How does an antibody grip a surface made mostly of small and aliphatic side chains, with positive charges at its edges? That was the problem posed by a largely helical site on chorismate mutase from unclassified Elusimicrobiota. None of these binders was made or assayed; structures and outcomes alike were computed.

The target sequence was: MTDELRAARKKIDALDRRLAALLGRRFALAAPLAGLKKKVSDPARERQVLANARGHAGGKIYAAGVTAVFKEIIKQSKRLQR

The starting antibody Fv, numbered sequentially along each chain, was: VH: QVQLKESGPGLVAPSQSLSITCTVSGFPLAISAMNWVRQPPGKGLEWLGMIMGEELINYNSALKSRLSISKDNSKSQVFLKMNSLHTDDTARYYCARLGKIGKFYWGQGTTLTVSS VL: DIQMTQSPASLSASVGETVTITCRASGNINSRLAWYQQKQGKSPQLLVYYADNLADGVPSRFSGSGSGTQYSLKINSLQPEDFGSYYCQHISLSPSTFGGGTKLEIK

Structure prediction before any mutation:
Amino acid sequence: MTDELRAARKKIDALDRRLAALLGRRFALAAPLAGLKKKVSDPARERQVLANARGHAGGKIYAAGVTAVFKEIIKQSKRLQR
Amino acid sequence: QVQLKESGPGLVAPSQSLSITCTVSGFPLAISAMNWVRQPPGKGLEWLGMIMGEELINYNSALKSRLSISKDNSKSQVFLKMNSLHTDDTARYYCARLGKIGKFYWGQGTTLTVSS
Amino acid sequence: DIQMTQSPASLSASVGETVTITCRASGNINSRLAWYQQKQGKSPQLLVYYADNLADGVPSRFSGSGSGTQYSLKINSLQPEDFGSYYCQHISLSPSTFGGGTKLEIK
């Protein structure tokens, strides 16, 4: 394994730690919202979240991937609310 | 099974501070909205504040200058602190988890008496 | 902050009677209202959520109604175990306010 590959993977690992921590914070805020909602699902809100995530993707090339990841984030967040 | 248990000093003199600990089990504290409520003897329920996630803490606006809520997820504990106690702060203090459908899951409460 | 005005503050009634307790919110709370029963020395117990939904295990003689700013709890055919205190609550992240309570006593 080259030193360049090892260094790049170390930077990816650092990003992954930050992503995981941010996801944990998001889940911790979203899960208890079940106590304020009659229904877990809110399709209009979910569409807004996906549109915002697509707009924040940082480039057109990333938009489909970021949207797909946020669909899964919403799914897992709703599981915590059940 | 969901359990919440408050523990506190019982008796405190006026002008001092209160510290109450709520120890919980049977649910994941980290993803729960935790509330503090008090009830003076023979009187109604008064919401004090809540903590949700790592960063969202809200207080009863009338008491905000005297209150501090915090938690330690690793110890399964939520903390209430209140400064500058008056005799009017004599009450039973509850912690409660906000569950689905808006249902509070209450502890048994702990009594604080503020007396000279 | 939403203020909850609950009435009456106390109520005397006989077994078998029907009683109604009301809550008025100072602003629209969109049916985010719960009713609790509290026996002396015990923690509050949920009766009704989202204004008109009966919690599991609560007898059908209890019912909630209302919308917007005005809400009611009705207890048909009072039983001995129904005596105690009742509270409405606005469910919110800030603040989650309670009504002043109603003490229901046997006549």

We begin with light-chain Y50W. The tyrosine had hydrogen-bonded to the backbone of target Leu36 and Lys37 and rested against Lys37 and Lys38. When introduced into this binder, the mutation improved predicted binding, and the candidate became the reference. Tryptophan lost the hydrogen bonds but lay against all three residues, suggesting that a broad ring was worth more here.

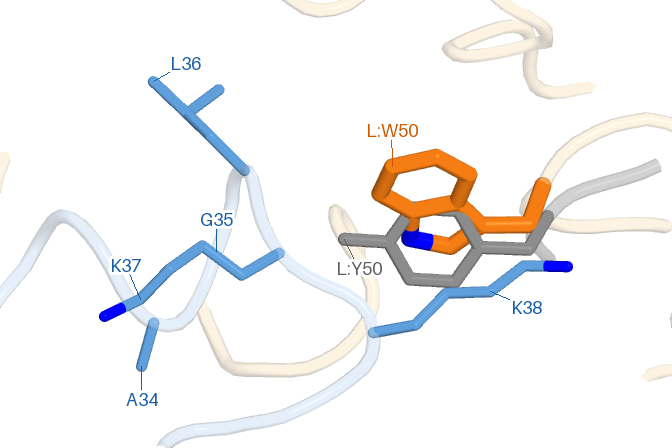
Light-chain Y50W, with the old side chain gray, the new one orange and target Ala34 through Lys38 blue. Throughout, dashed lines are the polar contacts of just the one model drawn; only those that persist from model to model count as bonds in the text.

Heavy-chain E55D shortened a glutamate that formed a salt bridge with target Arg25. Modelled binding held about level, so the reference stayed. Aspartate made no lasting contact, but heavy-chain Glu54 moved against Arg25, perhaps compensating.

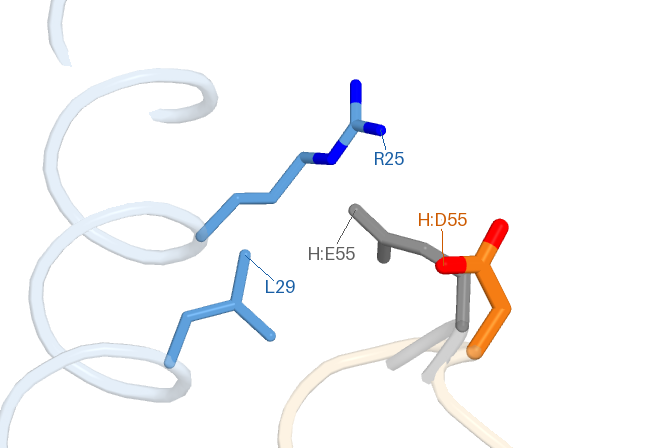
Heavy-chain E55D beside target Arg25 and Leu29.

Light-chain R32I replaced an arginine that hydrogen-bonded to the backbone of target Leu36. Predicted affinity increased, and this candidate became the reference. Isoleucine only grazed Leu36, which hardly explained the gain; a new backbone hydrogen bond between heavy-chain Ile101 and target Ala34 may have contributed.

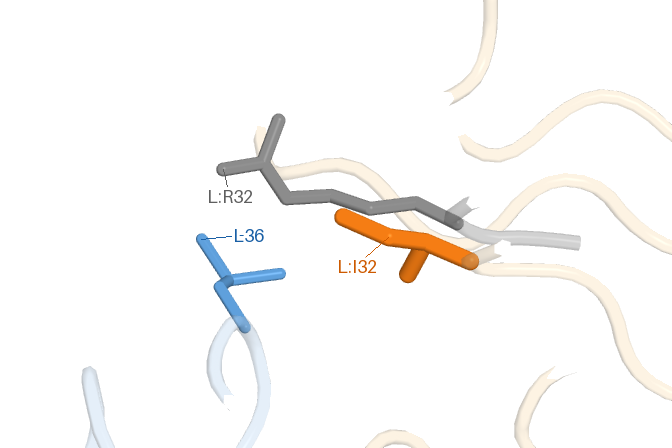
Light-chain R32I beside target Leu36.

Heavy-chain I31G removed a side chain that sat against target Ala31 and Leu80. The mutation greatly weakened computed binding. Glycine merely brushed target Ala28, Ala31 and Pro32, probably leaving this hydrophobic patch poorly covered.

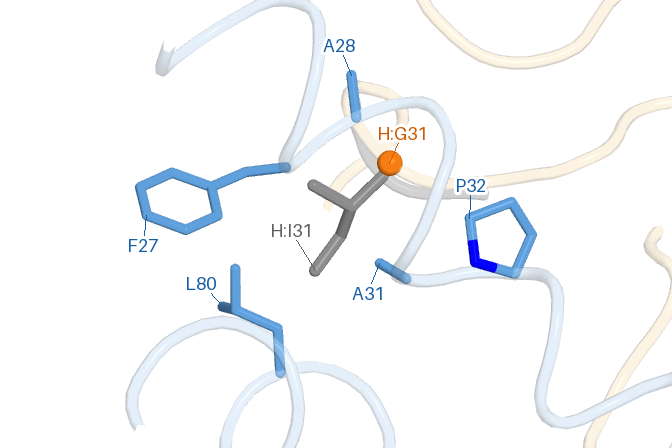
Heavy-chain I31G with target Ala28, Ala31, Pro32 and Leu80.

The next candidate combined heavy-chain E55D/I101L with light-chain I32R. On the target, Glu55 had engaged Arg25 and Leu29, Ile101 had bonded to the Ala34 backbone and touched Lys38, and Ile32 had grazed Leu36. Together the mutations gave improved predicted affinity and a new reference.

Heavy-chain Asp55 let go while its neighbour Glu54 took over the Arg25 salt bridge, and Leu101 kept the isoleucine's contacts. The restored light-chain Arg32 both bonded to and leaned on target Leu36. Only I101L distinguished this candidate from the earlier, neutral E55D candidate, so leucine probably helped in this setting, though its contacts did not show why.

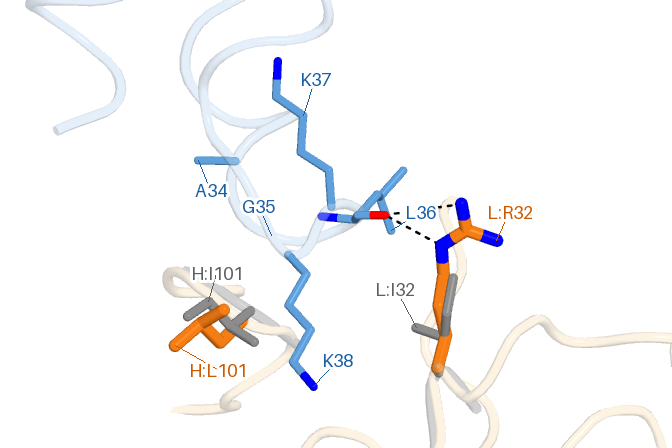
Heavy-chain I101L and light-chain I32R along target Ala34 through Lys38.

Heavy-chain E54D/G102H came with light-chain N53V. The old residues had, respectively, paired with target Arg25, bonded backbone to backbone with Gly35, and skimmed Lys38. Given these mutations, the candidate was expected to fall far short of the reference. The salt bridge and backbone bond survived, while the valine made no steady contact. Histidine now pressed on target Leu36, and light-chain Arg32 and Trp50 lost their packing there. Crowding was plausible, but no single mutation could be blamed.

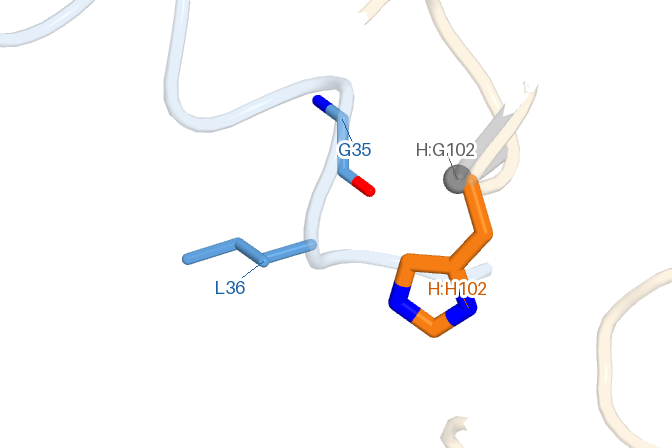
Heavy-chain G102H beside target Gly35 and Leu36.

Light-chain L93Y exchanged a leucine that nestled against target Leu36. In this binder, it severely impaired predicted binding. Yet tyrosine touched target Pro32, Leu33 and Leu36 and hydrogen-bonded to the backbone of the first two. These added contacts did not explain the loss; perhaps the bulky, polar ring was costly to bury.

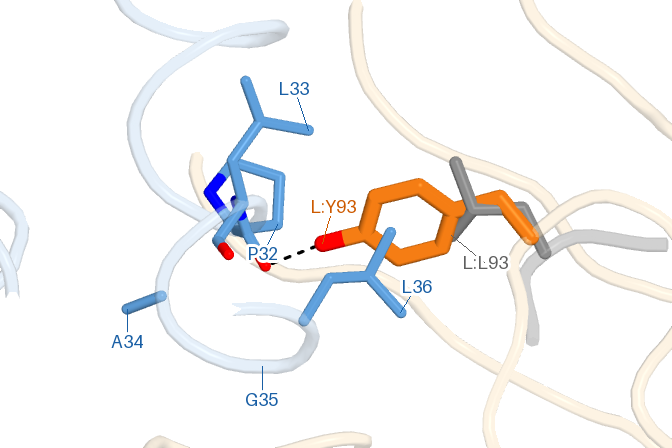
Light-chain L93Y with target Pro32 through Leu36.

Then came heavy-chain L98I, at a leucine lying over target Gly35. Modelled binding worsened sharply. Isoleucine still touched Gly35, so the contacts offered no explanation, although branching nearer the backbone may have fitted this close approach poorly.

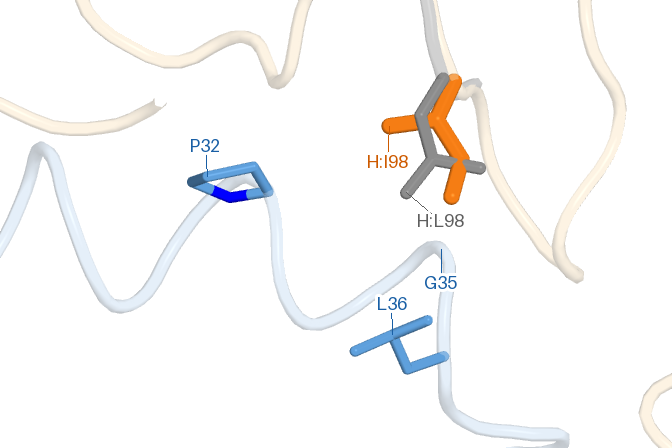
Heavy-chain L98I near target Pro32, Gly35 and Leu36.

Heavy-chain G53F was paired with light-chain S92M/L93M. The glycine had lightly touched target Ala28 and Leu29; the serine had skimmed Leu36, and the leucine had packed against it. Computed affinity fell steeply from the reference. Phenylalanine covered target Arg25, Ala28 and Leu29, but neither methionine held a contact, and heavy-chain Glu54 and Leu56 lost theirs. Either region could have been responsible.

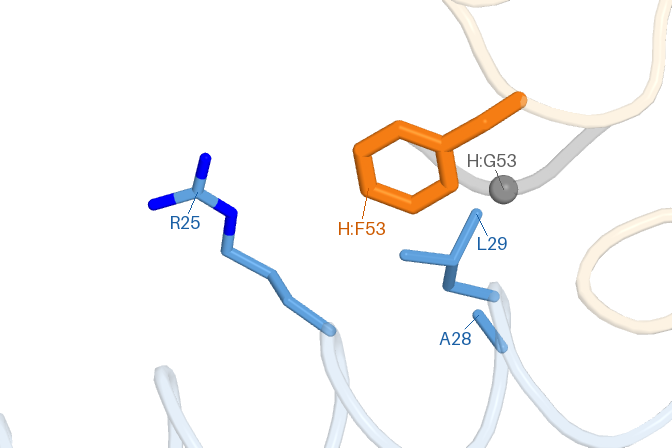
Heavy-chain G53F with target Arg25, Ala28 and Leu29.

Heavy-chain G53E changed only that glycine at the fringe of target Ala28 and Leu29. It greatly weakened predicted binding. The new glutamate and heavy-chain Asp55 both formed salt bridges with target Arg25, while heavy-chain Glu54 lost its own. Possibly the loop needed glycine's small size or backbone freedom more than another charge pair.

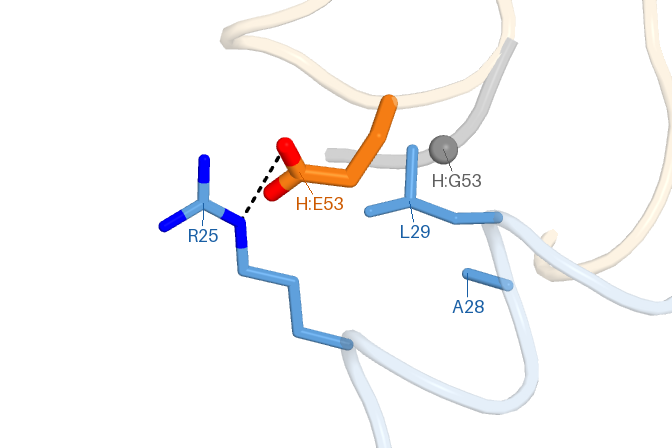
Heavy-chain G53E with target Arg25, Ala28 and Leu29.

Heavy-chain G102Y put a ring on the glycine that bonded to the backbone of target Gly35. The resulting modelled affinity was badly compromised. Tyrosine reached target Leu36, but the backbone bond vanished and heavy-chain Leu98 shifted from Gly35 to Leu36. As with histidine, bulk here seemed to disturb the neighbours.

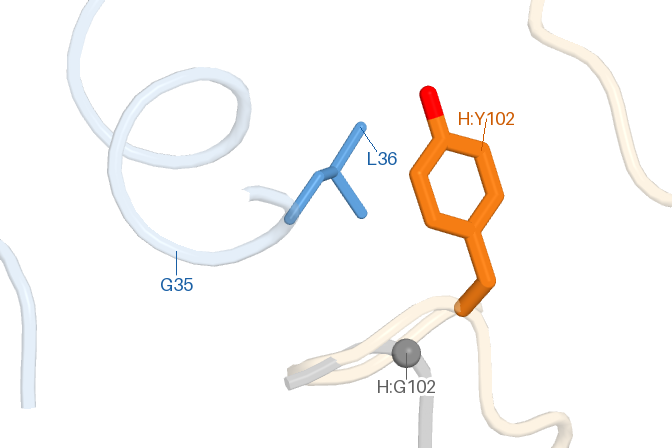
Heavy-chain G102Y beside target Gly35 and Leu36.

Another candidate carried heavy-chain I31R/G99S and light-chain L93N, at residues that had respectively touched target Ala31, grazed Gly35 and rested on Leu36. It was expected to bind far less well than the reference. No reliable bound arrangement emerged, so new contacts could not be read. Making two hydrophobic contacts polar was one possible cause.

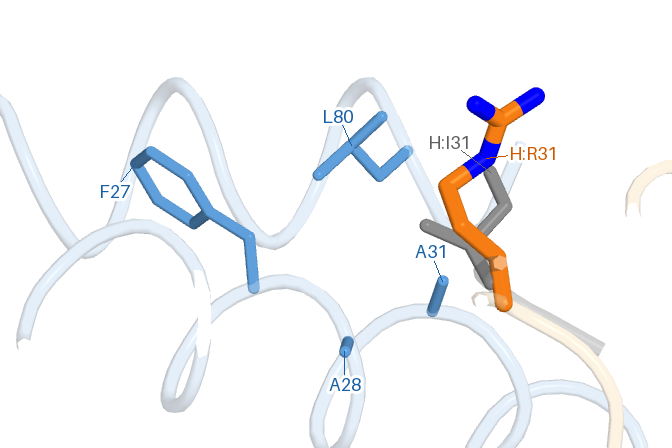
Heavy-chain I31R with target Phe27, Ala28, Ala31 and Leu80.

Heavy-chain I31M/M52W accompanied light-chain W50E. The isoleucine had met target Ala31, the methionine Leu29 and Pro32, and the tryptophan Leu36 through Lys38. Introduced together, these mutations strongly impaired predicted binding. The binder again could not be placed with confidence, perhaps because three packing positions had changed at once.

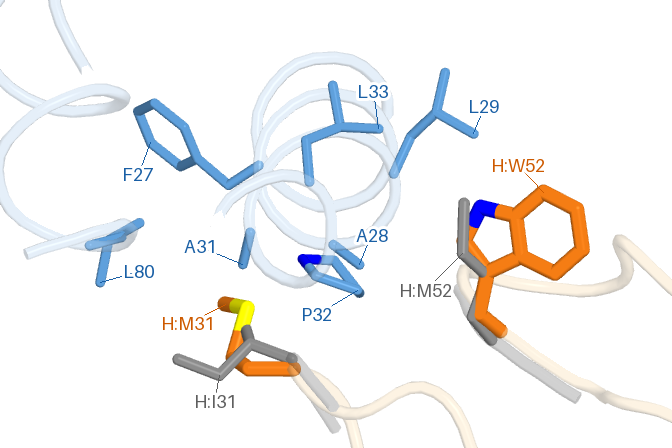
Heavy-chain I31M/M52W near target Leu29, Ala31, Pro32 and Leu80.

Consider heavy-chain S32G/E54Y/L56G, where the serine had brushed target Pro32, the glutamate had paired with Arg25, and the leucine had covered Leu29. Computed binding became much worse. Tyrosine spread over target Arg25, Ala28 and Leu29, and new heavy-chain contacts appeared at target Arg82. These apparently did not repay the lost salt bridge and leucine packing, though the mutations' effects could not be separated.

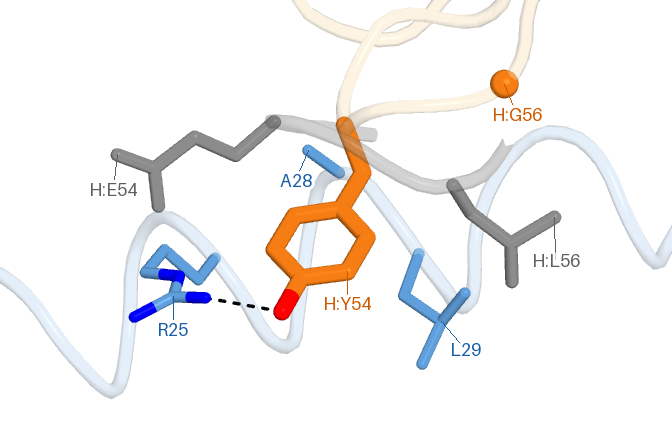
Heavy-chain E54Y/L56G with target Arg25, Ala28 and Leu29.

Light-chain W50Q replaced the ring lying across target Leu36, Lys37 and Lys38. Predicted affinity decreased relative to the reference. Glutamine bonded to the Lys37 backbone and touched Lys38 but left Leu36, again suggesting that coverage mattered more here than a hydrogen bond.

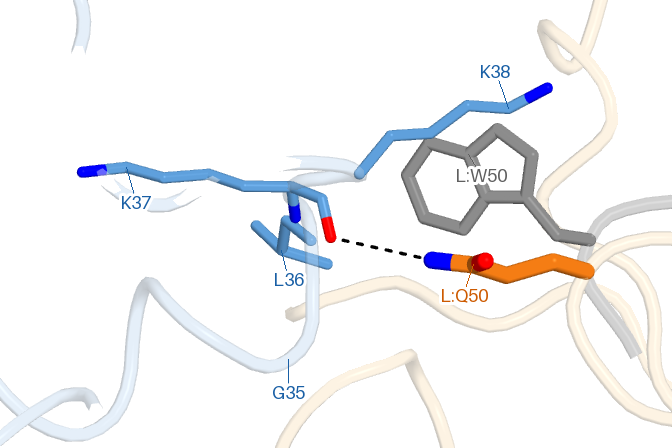
Light-chain W50Q along target Gly35 through Lys38.

The best design overall therefore carried heavy-chain E55D/I101L and light-chain Y50W. It was predicted to bind far better than the start, with moderate confidence in its modelled interface.

Its sequence was: VH: QVQLKESGPGLVAPSQSLSITCTVSGFPLAISAMNWVRQPPGKGLEWLGMIMGEDLINYNSALKSRLSISKDNSKSQVFLKMNSLHTDDTARYYCARLGKLGKFYWGQGTTLTVSS VL: DIQMTQSPASLSASVGETVTITCRASGNINSRLAWYQQKQGKSPQLLVYWADNLADGVPSRFSGSGSGTQYSLKINSLQPEDFGSYYCQHISLSPSTFGGGTKLEIK

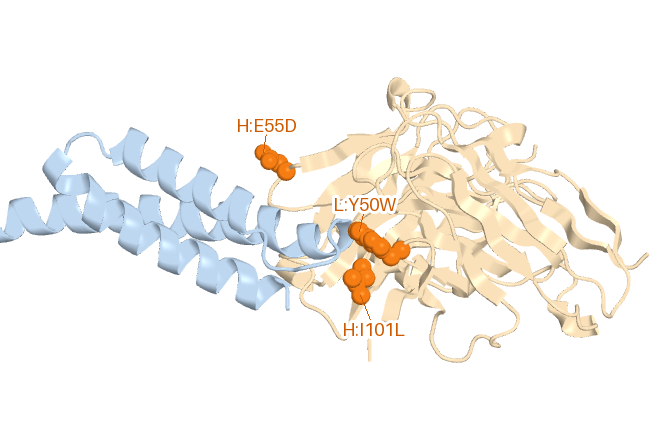
The final complex, with the target pale blue, the binder pale orange and side chains differing from the start as orange spheres.

So what did this target want? The predictions favored hydrophobic cover along the helix: heavy-chain Ile31 on target Ala31, heavy-chain Ala33, Met52 and Leu56 over target Leu29 and Pro32, and heavy-chain Leu98 on target Gly35. Around target Leu36 they favored light-chain Leu93 and the broad ring of Trp50, with either arginine or isoleucine workable at light-chain position 32. Heavy-chain Leu101 and Gly102 supplied backbone hydrogen bonds to target Ala34 and Gly35, and an acidic side chain, heavy-chain Glu54, answered target Arg25.

The predictions argued against adding side chains at heavy-chain Gly53 or Gly102, shrinking heavy-chain Ile31 or light-chain Trp50, and reshaping heavy-chain Leu98 or light-chain Leu93. On this surface, they favored keeping a close fit over collecting extra hydrogen bonds or salt bridges.